How can an antibody grip a surface where lysines and arginines lie beside acidic side chains and glycine-rich loops that offer little but backbone? That is the problem posed by this site on RuvA, a subunit of the Holliday junction branch migration complex of Salinibacter ruber.

The target sequence: MIDYVSGTLVDKTTDSALVDVNGLGYRVHVPTSTYKRLPDTDEEVTLHTYHYLREDDESLYGFATKAERTVFETMTGVSRVGPKLALSALSAMTPTELRDHVMEGDKSRLTQISGVGTKTADRLIVELRDRLADLDVLEDTSPLSGGSDARAEARADALEALTELGLSKADAERSIRQVLRDNAGIQSADELVRRALKADQE

The starting antibody Fv: VH: QVQLQESGPGLVRPSQTLSLTCTVSGYSISSDYYWSWVRQPPGRGLEWIGYIYYSGSTTYNPSLKSRVTMLRDTSKNQFSLRLSSVTAADTAVYYCARDDYYYPSGDTYNPFDYWGQGSLVTVSS VL: DIQMTQSPSSLSASVGDRVTITCRASQSISSYLNWYQQKPGKAPKLLIYAASSLQSGVPSRFSGSGSGTDFTFTISSLQPEDIATYYCQQDYDTPLTFGQGTKVEIK

Predicted complex (target, then binder):
Amino acid sequence: MIDYVSGTLVDKTTDSALVDVNGLGYRVHVPTSTYKRLPDTDEEVTLHTYHYLREDDESLYGFATKAERTVFETMTGVSRVGPKLALSALSAMTPTELRDHVMEGDKSRLTQISGVGTKTADRLIVELRDRLADLDVLEDTSPLSGGSDARAEARADALEALTELGLSKADAERSIRQVLRDNAGIQSADELVRRALKADQE
Amino acid sequence: QVQLQESGPGLVRPSQTLSLTCTVSGYSISSDYYWSWVRQPPGRGLEWIGYIYYSGSTTYNPSLKSRVTMLRDTSKNQFSLRLSSVTAADTAVYYCARDDYYYPSGDTYNPFDYWGQGSLVTVSS
Amino acid sequence: DIQMTQSPSSLSASVGDRVTITCRASQSISSYLNWYQQKPGKAPKLLIYAASSLQSGVPSRFSGSGSGTDFTFTISSLQPEDIATYYCQQDYDTPLTFGQGTKVEIK
Repeated sequence: MIDYVSGTLVDKTTDSALVDVNGLGYRVHVPTSTYKRLPDTDEEVTLHTYHYLREDDESLYGFATKAERTVFETMTGVSRVGPKLALSALSAMTPTELRDHVMEGDKSRLTQISGVGTKTADRLIVELRDRLADLDVLEDTSPLSGGSDARAEARADALEALTELGLSKADAERSIRQVLRDNAGIQSADELVRRALKADQE
Repeated sequence: QVQLQESGPGLVRPSQTLSLTCTVSGYSISSDYYWSWVRQPPGRGLEWIGYIYYSGSTTYNPSLKSRVTMLRDTSKNQFSLRLSSVTAADTAVYYCARDDYYYPSGDTYNPFDYWGQGSLVTVSS
Repeated sequence: DIQMTQSPSSLSASVGDRVTITCRASQSISSYLNWYQQKPGKAPKLLIYAASSLQSGVPSRFSGSGSGTDFTFTISSLQPEDIATYYCQQDYDTPLTFGQGTKVEIK
């Protein structure tokens, strides 16, 4: 239901962000990798979200990138893999690293995720191999060394989203480039994607 | 209630293939869990042979891997062990068992002790 | 392969005695250690999982402790029905491996 939240960051902890969206405060659970990329409080933030709804549980999970959200959704779709394990994986490694270790069957790397023994690693390899193979175009877009790369990150995320929607890499790059020529100040991946899709249709 | 029962020949000649079947009732072997074979030579300790995961993926003890095959028949809710080229050292009680994983970060853990009653297989000429 | 070494290999104690069995892993297995009881002619029975967690239906006189490489299993007051062989087993990595067993007898 809720695909993203965009608003003012009111508060953050190492595992959550409180985002004010026009007077509604959303408490969003985040992996450590997303926490490290949150802006200072009172600044604008957009998180890709997954609305986790079960009979006795309703939680909103948030991610800096769509790749991270896709991994979370893929993992929690596996029988007996819960949100805690999925967040631990994303806190320990990038989506690309996780896919590569799963595809290679590298148990020793997977057991480095907090709380993962060899039987859990076996389950992850077996259950995720085919599902993560479809994500072979995913790139690590985390700005590990700097907070000033927000525009570059938004472009990378927009490119990934457009190729996932079926555009060729070349067409996606051309559409994003055209949007940025007309609207140089855009720093939101969602806004880039939205405008790129409209430009392509015109 | 989950129950496991081993079946197969109690006597196998050297160099032949030992073949055992575990019949499971009360739970579908394709729904979850690991389905294991463990053996115990008379008067000795326990040796894990391998397991077949509910998805069909197999993992074998490296010491036996060249001689072991595990298969399942989901329509009969059975999983089986084949051990080729047997010798007197393969004489043991063979158990099938259901197994699970543990994740200490607060997710549920279903520690199970469902074992079959065991089947003695003697390798003798 | 992760080797599990139990000590002692056998022991004899009186009813009411405290019994202690140790198990050492050749490398760290965190808390992925289980304890089983096996009576003659029977399949093993799980008593303790995750080093210290008591399986449902197991009497509270049984306990376990430890993490990493060194683990301890204790019967606080030995009973006649506790005559059995006890095994530790690591559940961290394949191949899954058992200790050689500790035979417990009544004097």

All structures and binding outcomes here are computed predictions, and none comes from an assay. Binder residues carry HC (heavy chain) or LC (light chain) and are numbered sequentially along each chain; unprefixed residues are the target's.

Is predicted binding up, down or flat after HC N110D? Up, by a lot. The starting antibody cannot be placed reliably on RuvA, but with this CDR-H3 change it can. The aspartate holds no steady contact, so attraction to the site's positive charges is only a plausible explanation. This candidate becomes the working design.

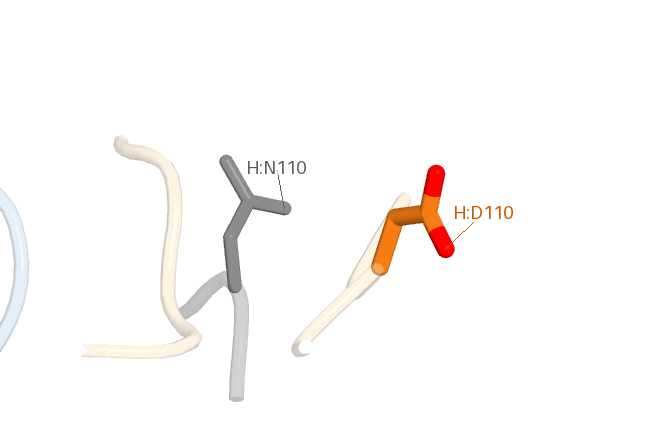
HC N110D has no target residue near enough to draw; close-ups show old side chains in gray, new ones in orange and target residues in blue. These views use one predicted model apiece and draw its polar contacts as dashes; the text goes by what most predictions agree on, which may be fewer bonds.

Does HC P104T + P111A + Y114I favour modelled binding or disfavour it? Neither, it seems. Of these CDR-H3 residues, only the new HC T104 reaches the target, grazing D56. The binder shifts, and HC Y103 gains a hydrogen bond to Y52 while salt bridges to R80 and R123 disappear. The changes are dropped.

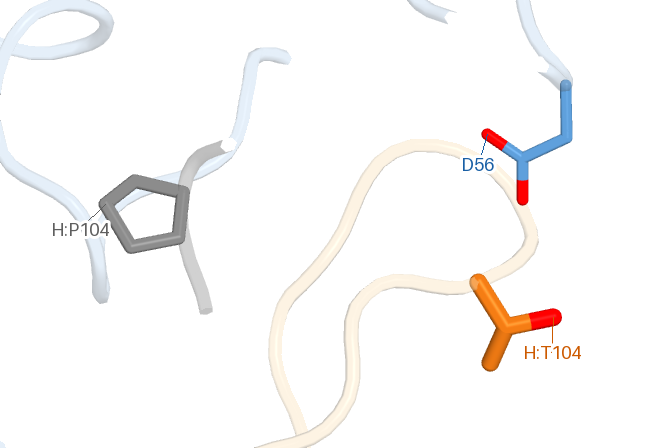
HC P104T is shown with target D56.

What is the predicted consequence of HC Y53E + HC Y102M + LC Y92S? Greatly reduced binding, with no reliable placement. In the working design, HC Y53 hydrogen-bonds to R123 and E127, LC Y92 lies against G115, V116 and G117, and HC Y102 has no stable partner. Losing the two engaged rings is the likeliest cause.

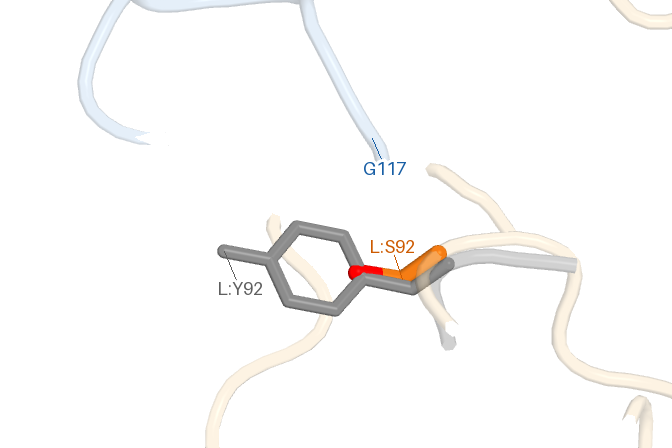
LC Y92S is shown with target G117.

Is HC T108Y + D110E good or bad for predicted binding? Neither, so the working design stands. HC Y108 brushes Y52 and R54 where threonine had no lasting contact, and HC E110 remains unpaired. Elsewhere, HC Y53 loses two hydrogen bonds, while the HC Y102 backbone gains one to T120.

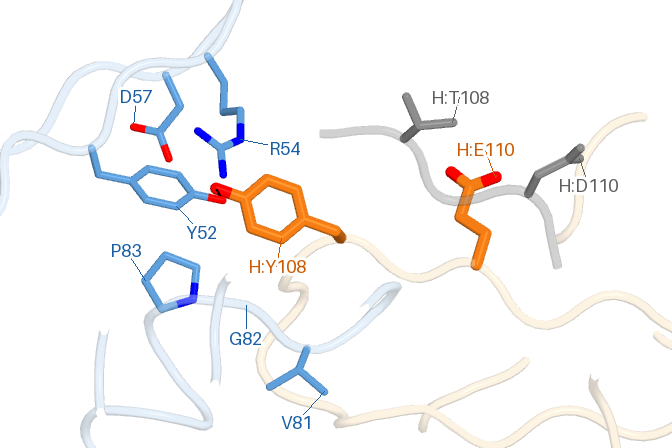
HC T108Y + D110E appears with target residues including Y52, R54 and D57.

Which way does HC P104T + D110E move computed binding: up, down or flat? Down. The complex becomes uncertain, although neither original residue had a steady partner, so contacts do not explain the loss.

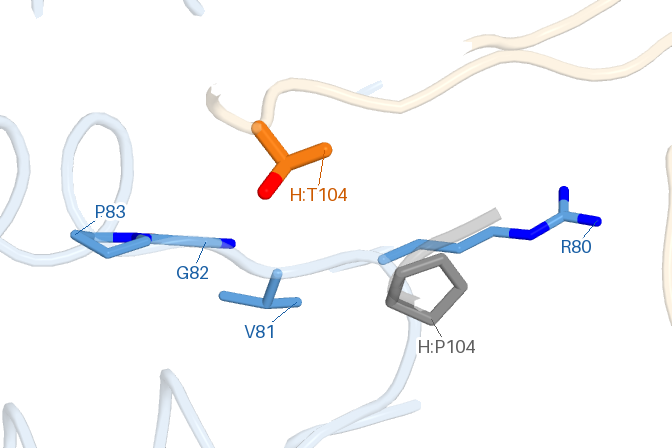
HC P104T appears with target R80, V81, G82 and P83.

Is predicted binding up, down or flat after HC D110E alone? Flat. Neither acid holds a steady contact; LC Y32 gains packing against G115, while CDR-L3 loses hydrogen bonds to T118. Keeping the charge may suffice in this loop, though it does not when HC P104 also changes. Aspartate stays.

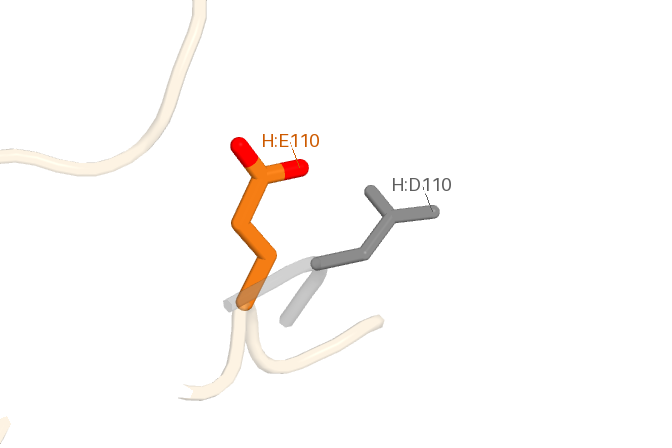
HC D110E is shown with no target residue in drawing range.

Does HC P104T + HC T108Y + HC P111A + HC Y114I + LC D91H favour modelled binding or disfavour it? It favours it strongly, and all five changes enter the working design. The binder shifts, and HC Y108, replacing an unengaged threonine, lies along S79 to G82 and hydrogen-bonds to R54 and the S79 backbone. Tyrosine suits such a loop, offering a flat face and a polar tip. In CDR-L3, LC H91 only grazes K119, where aspartate formed a salt bridge.

The heavy-chain changes brought no gain in earlier combinations. Removing two prolines may let CDR-H3 seat the tyrosine, or the histidine may permit the shift; no candidate separates these ideas.

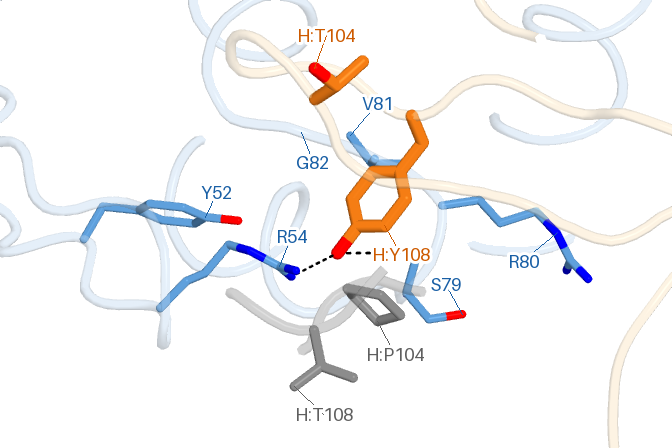
HC T108Y + P104T is shown with target Y52, R54 and S79 to G82.

What does HC S57N + HC G106M + LC Y92Q + LC T94Q mean for predicted binding? Reduced binding. Packing grows at three positions: HC N57 meets V126, HC M106 meets Y61 and P83, and LC Q94 extends to D122. However, LC Q92 loses the ring's contact with G115 and V116, despite keeping its backbone hydrogen bonds. That loss, or giving up glycine's flexibility, may outweigh the gains.

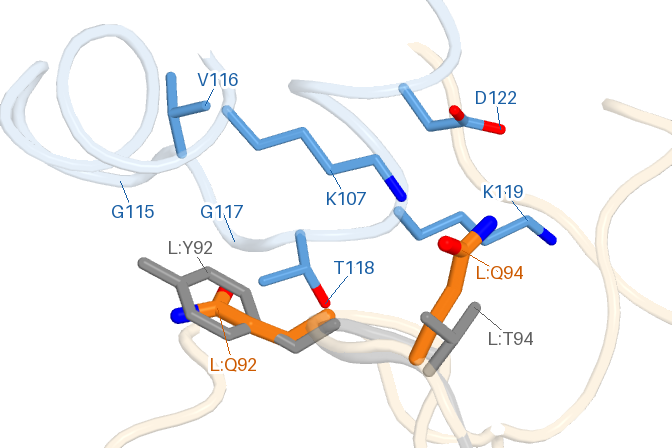
LC Y92Q + T94Q appears with target residues including G115 to K119 and D122.

Is HC S105G + LC Y32W + LC L96Y good or bad for computed binding? Neither, and it is set aside. HC G105 gains a backbone hydrogen bond to K84, and LC Y96 rests more fully against K119 than leucine does. In CDR-L1, LC W32 loses tyrosine's hydrogen bond to the G115 backbone, and HC Y53 also loses contacts. These effects may cancel.

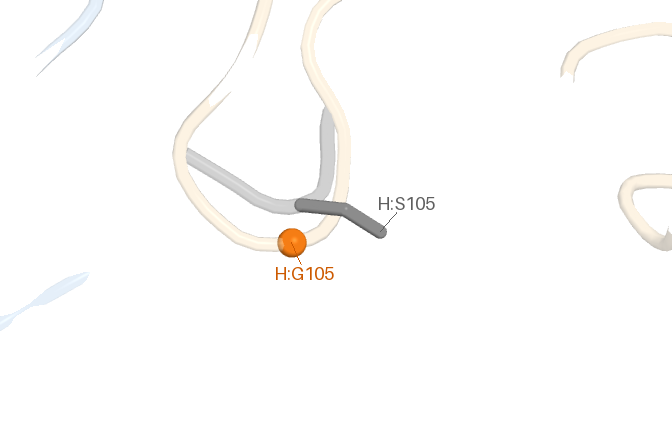
HC S105G is shown with no target residue close enough to include.

Up, down or flat: how does HC Y53W + S105N + G106F + Y108T affect predicted binding? Sharply down, leaving no trustworthy complex. This removes the tyrosines that hydrogen-bond to E127 and R54, and enlarges two small residues beside K84. Lost anchors or a crowded loop could be responsible.

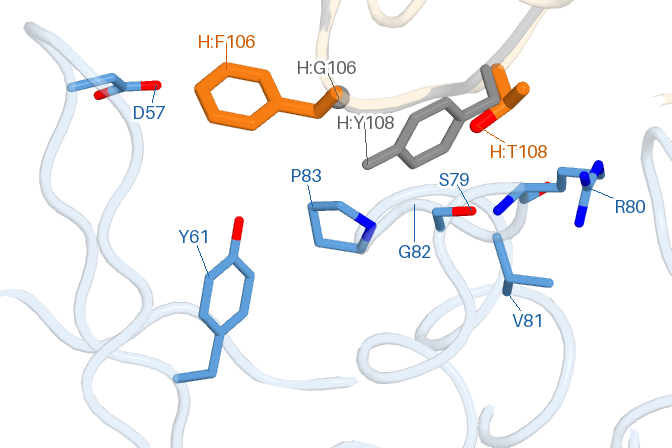
HC Y108T + G106F appears with target D57, Y61 and S79 to P83.

Is modelled binding up, down or flat after HC Y101W + HC S105G + LC Y32W? Flat, so nothing is kept. HC W101 retains packing against R80 but not S79, and HC G105 skims K84 as serine does. LC W32 trades a hydrogen bond for glancing contacts. The larger rings seem to add little.

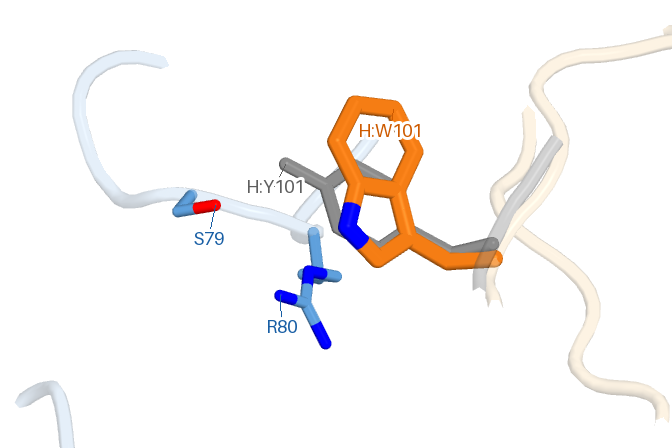
HC Y101W is shown with target S79 and R80.

Does HC S55R + HC S105G + HC Y109W + LC Y32W + LC T94Y favour predicted binding or disfavour it? It favours it, and this becomes the working design. In CDR-H2, HC R55 forms a salt bridge with E127, whereas serine merely grazed V126. LC Y94 keeps its backbone bond to T118, packs more broadly and swaps threonine's side-chain bond to T118 for one to D122.

Reaching these two acids plausibly explains the gain, though neither change is tested alone. HC W109 has no steady partner, and the other two changes have appeared in neutral candidates.

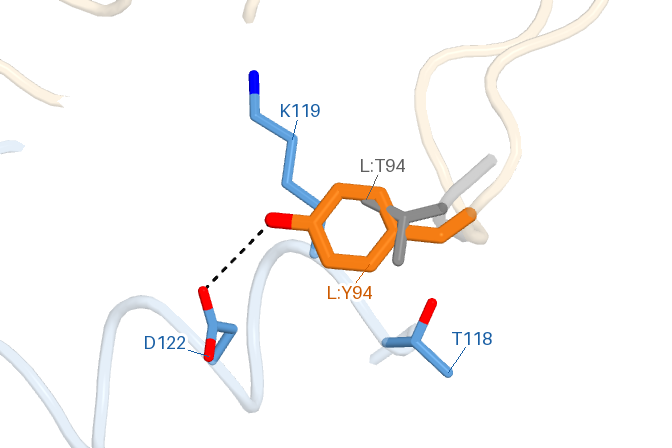
LC T94Y is shown with target T118, K119 and D122.

What is the expected consequence of HC G106W + D107E? Reduced binding. HC W106 adds contacts with H29 and D57, and HC E107 adds packing against L85. Meanwhile, HC Y103 leaves R54 and HC G105 loses its bond to K84. The extra bulk may distort a loop that already fits.

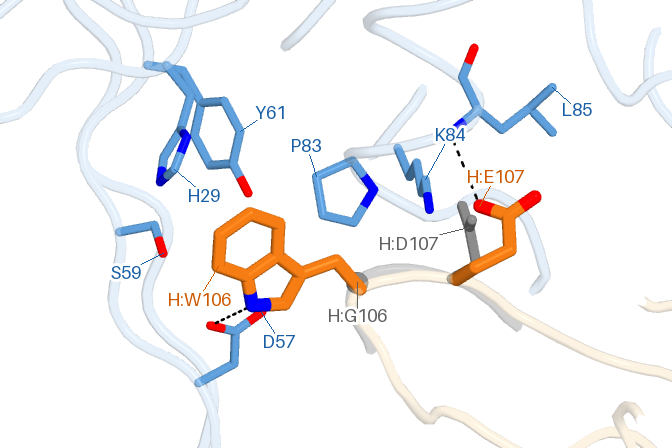
HC G106W + D107E appears with target residues including H29, D57, K84 and L85.

Is HC R55D + HC Y101E + LC Y92Q good or bad for predicted binding? Bad. HC E101 gains a salt bridge with R80, where tyrosine only packed. But HC D55 loses the bridge to E127 and may repel it, while LC Q92 again gives up G115 and V116. These losses probably dominate.

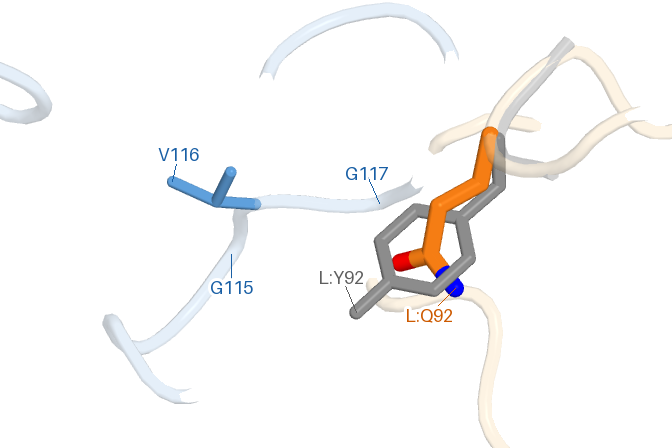
LC Y92Q is shown with target G115, V116 and G117.

The best design overall combines HC S55R + P104T + S105G + T108Y + Y109W + N110D + P111A + Y114I with LC Y32W + D91H + T94Y. Its interface is confidently modelled, and its predicted binding is far better than the starting antibody's.

Its sequence: VH: QVQLQESGPGLVRPSQTLSLTCTVSGYSISSDYYWSWVRQPPGRGLEWIGYIYYRGSTTYNPSLKSRVTMLRDTSKNQFSLRLSSVTAADTAVYYCARDDYYYTGGDYWDAFDIWGQGSLVTVSS VL: DIQMTQSPSSLSASVGDRVTITCRASQSISSWLNWYQQKPGKAPKLLIYAASSLQSGVPSRFSGSGSGTDFTFTISSLQPEDIATYYCQQHYDYPLTFGQGTKVEIK

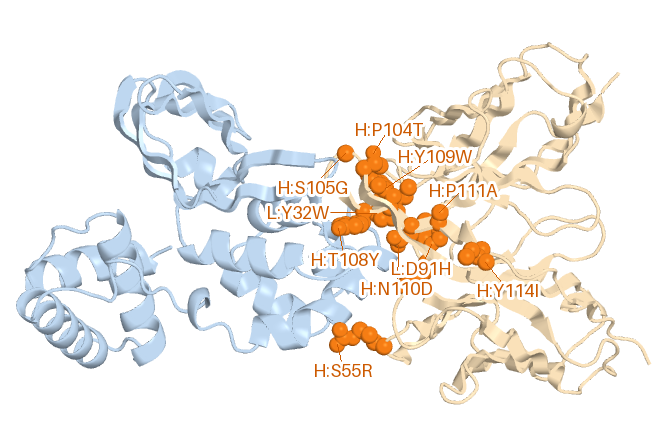
The final complex shows the target in pale blue and the binder in pale orange, with changed side chains as orange spheres.

What does this target want from a binder? The predictions favour matching charge patch by patch. In the final model, HC D110, initially unpaired, forms salt bridges with R80, K119 and R123, while HC D99 pairs with K119 and HC R55 with E127. They also favour tyrosines: HC Y108 and LC Y92 against the glycine-containing loops, and HC Y53 and LC Y94 bonding to the helical acids E127 and D122. Beside K84, they favour a small, flexible HC G106.

They argue against enlarging that glycine or replacing HC Y53 or LC Y92. Every candidate doing so fares worse, always alongside other changes, and sometimes despite gaining new contacts.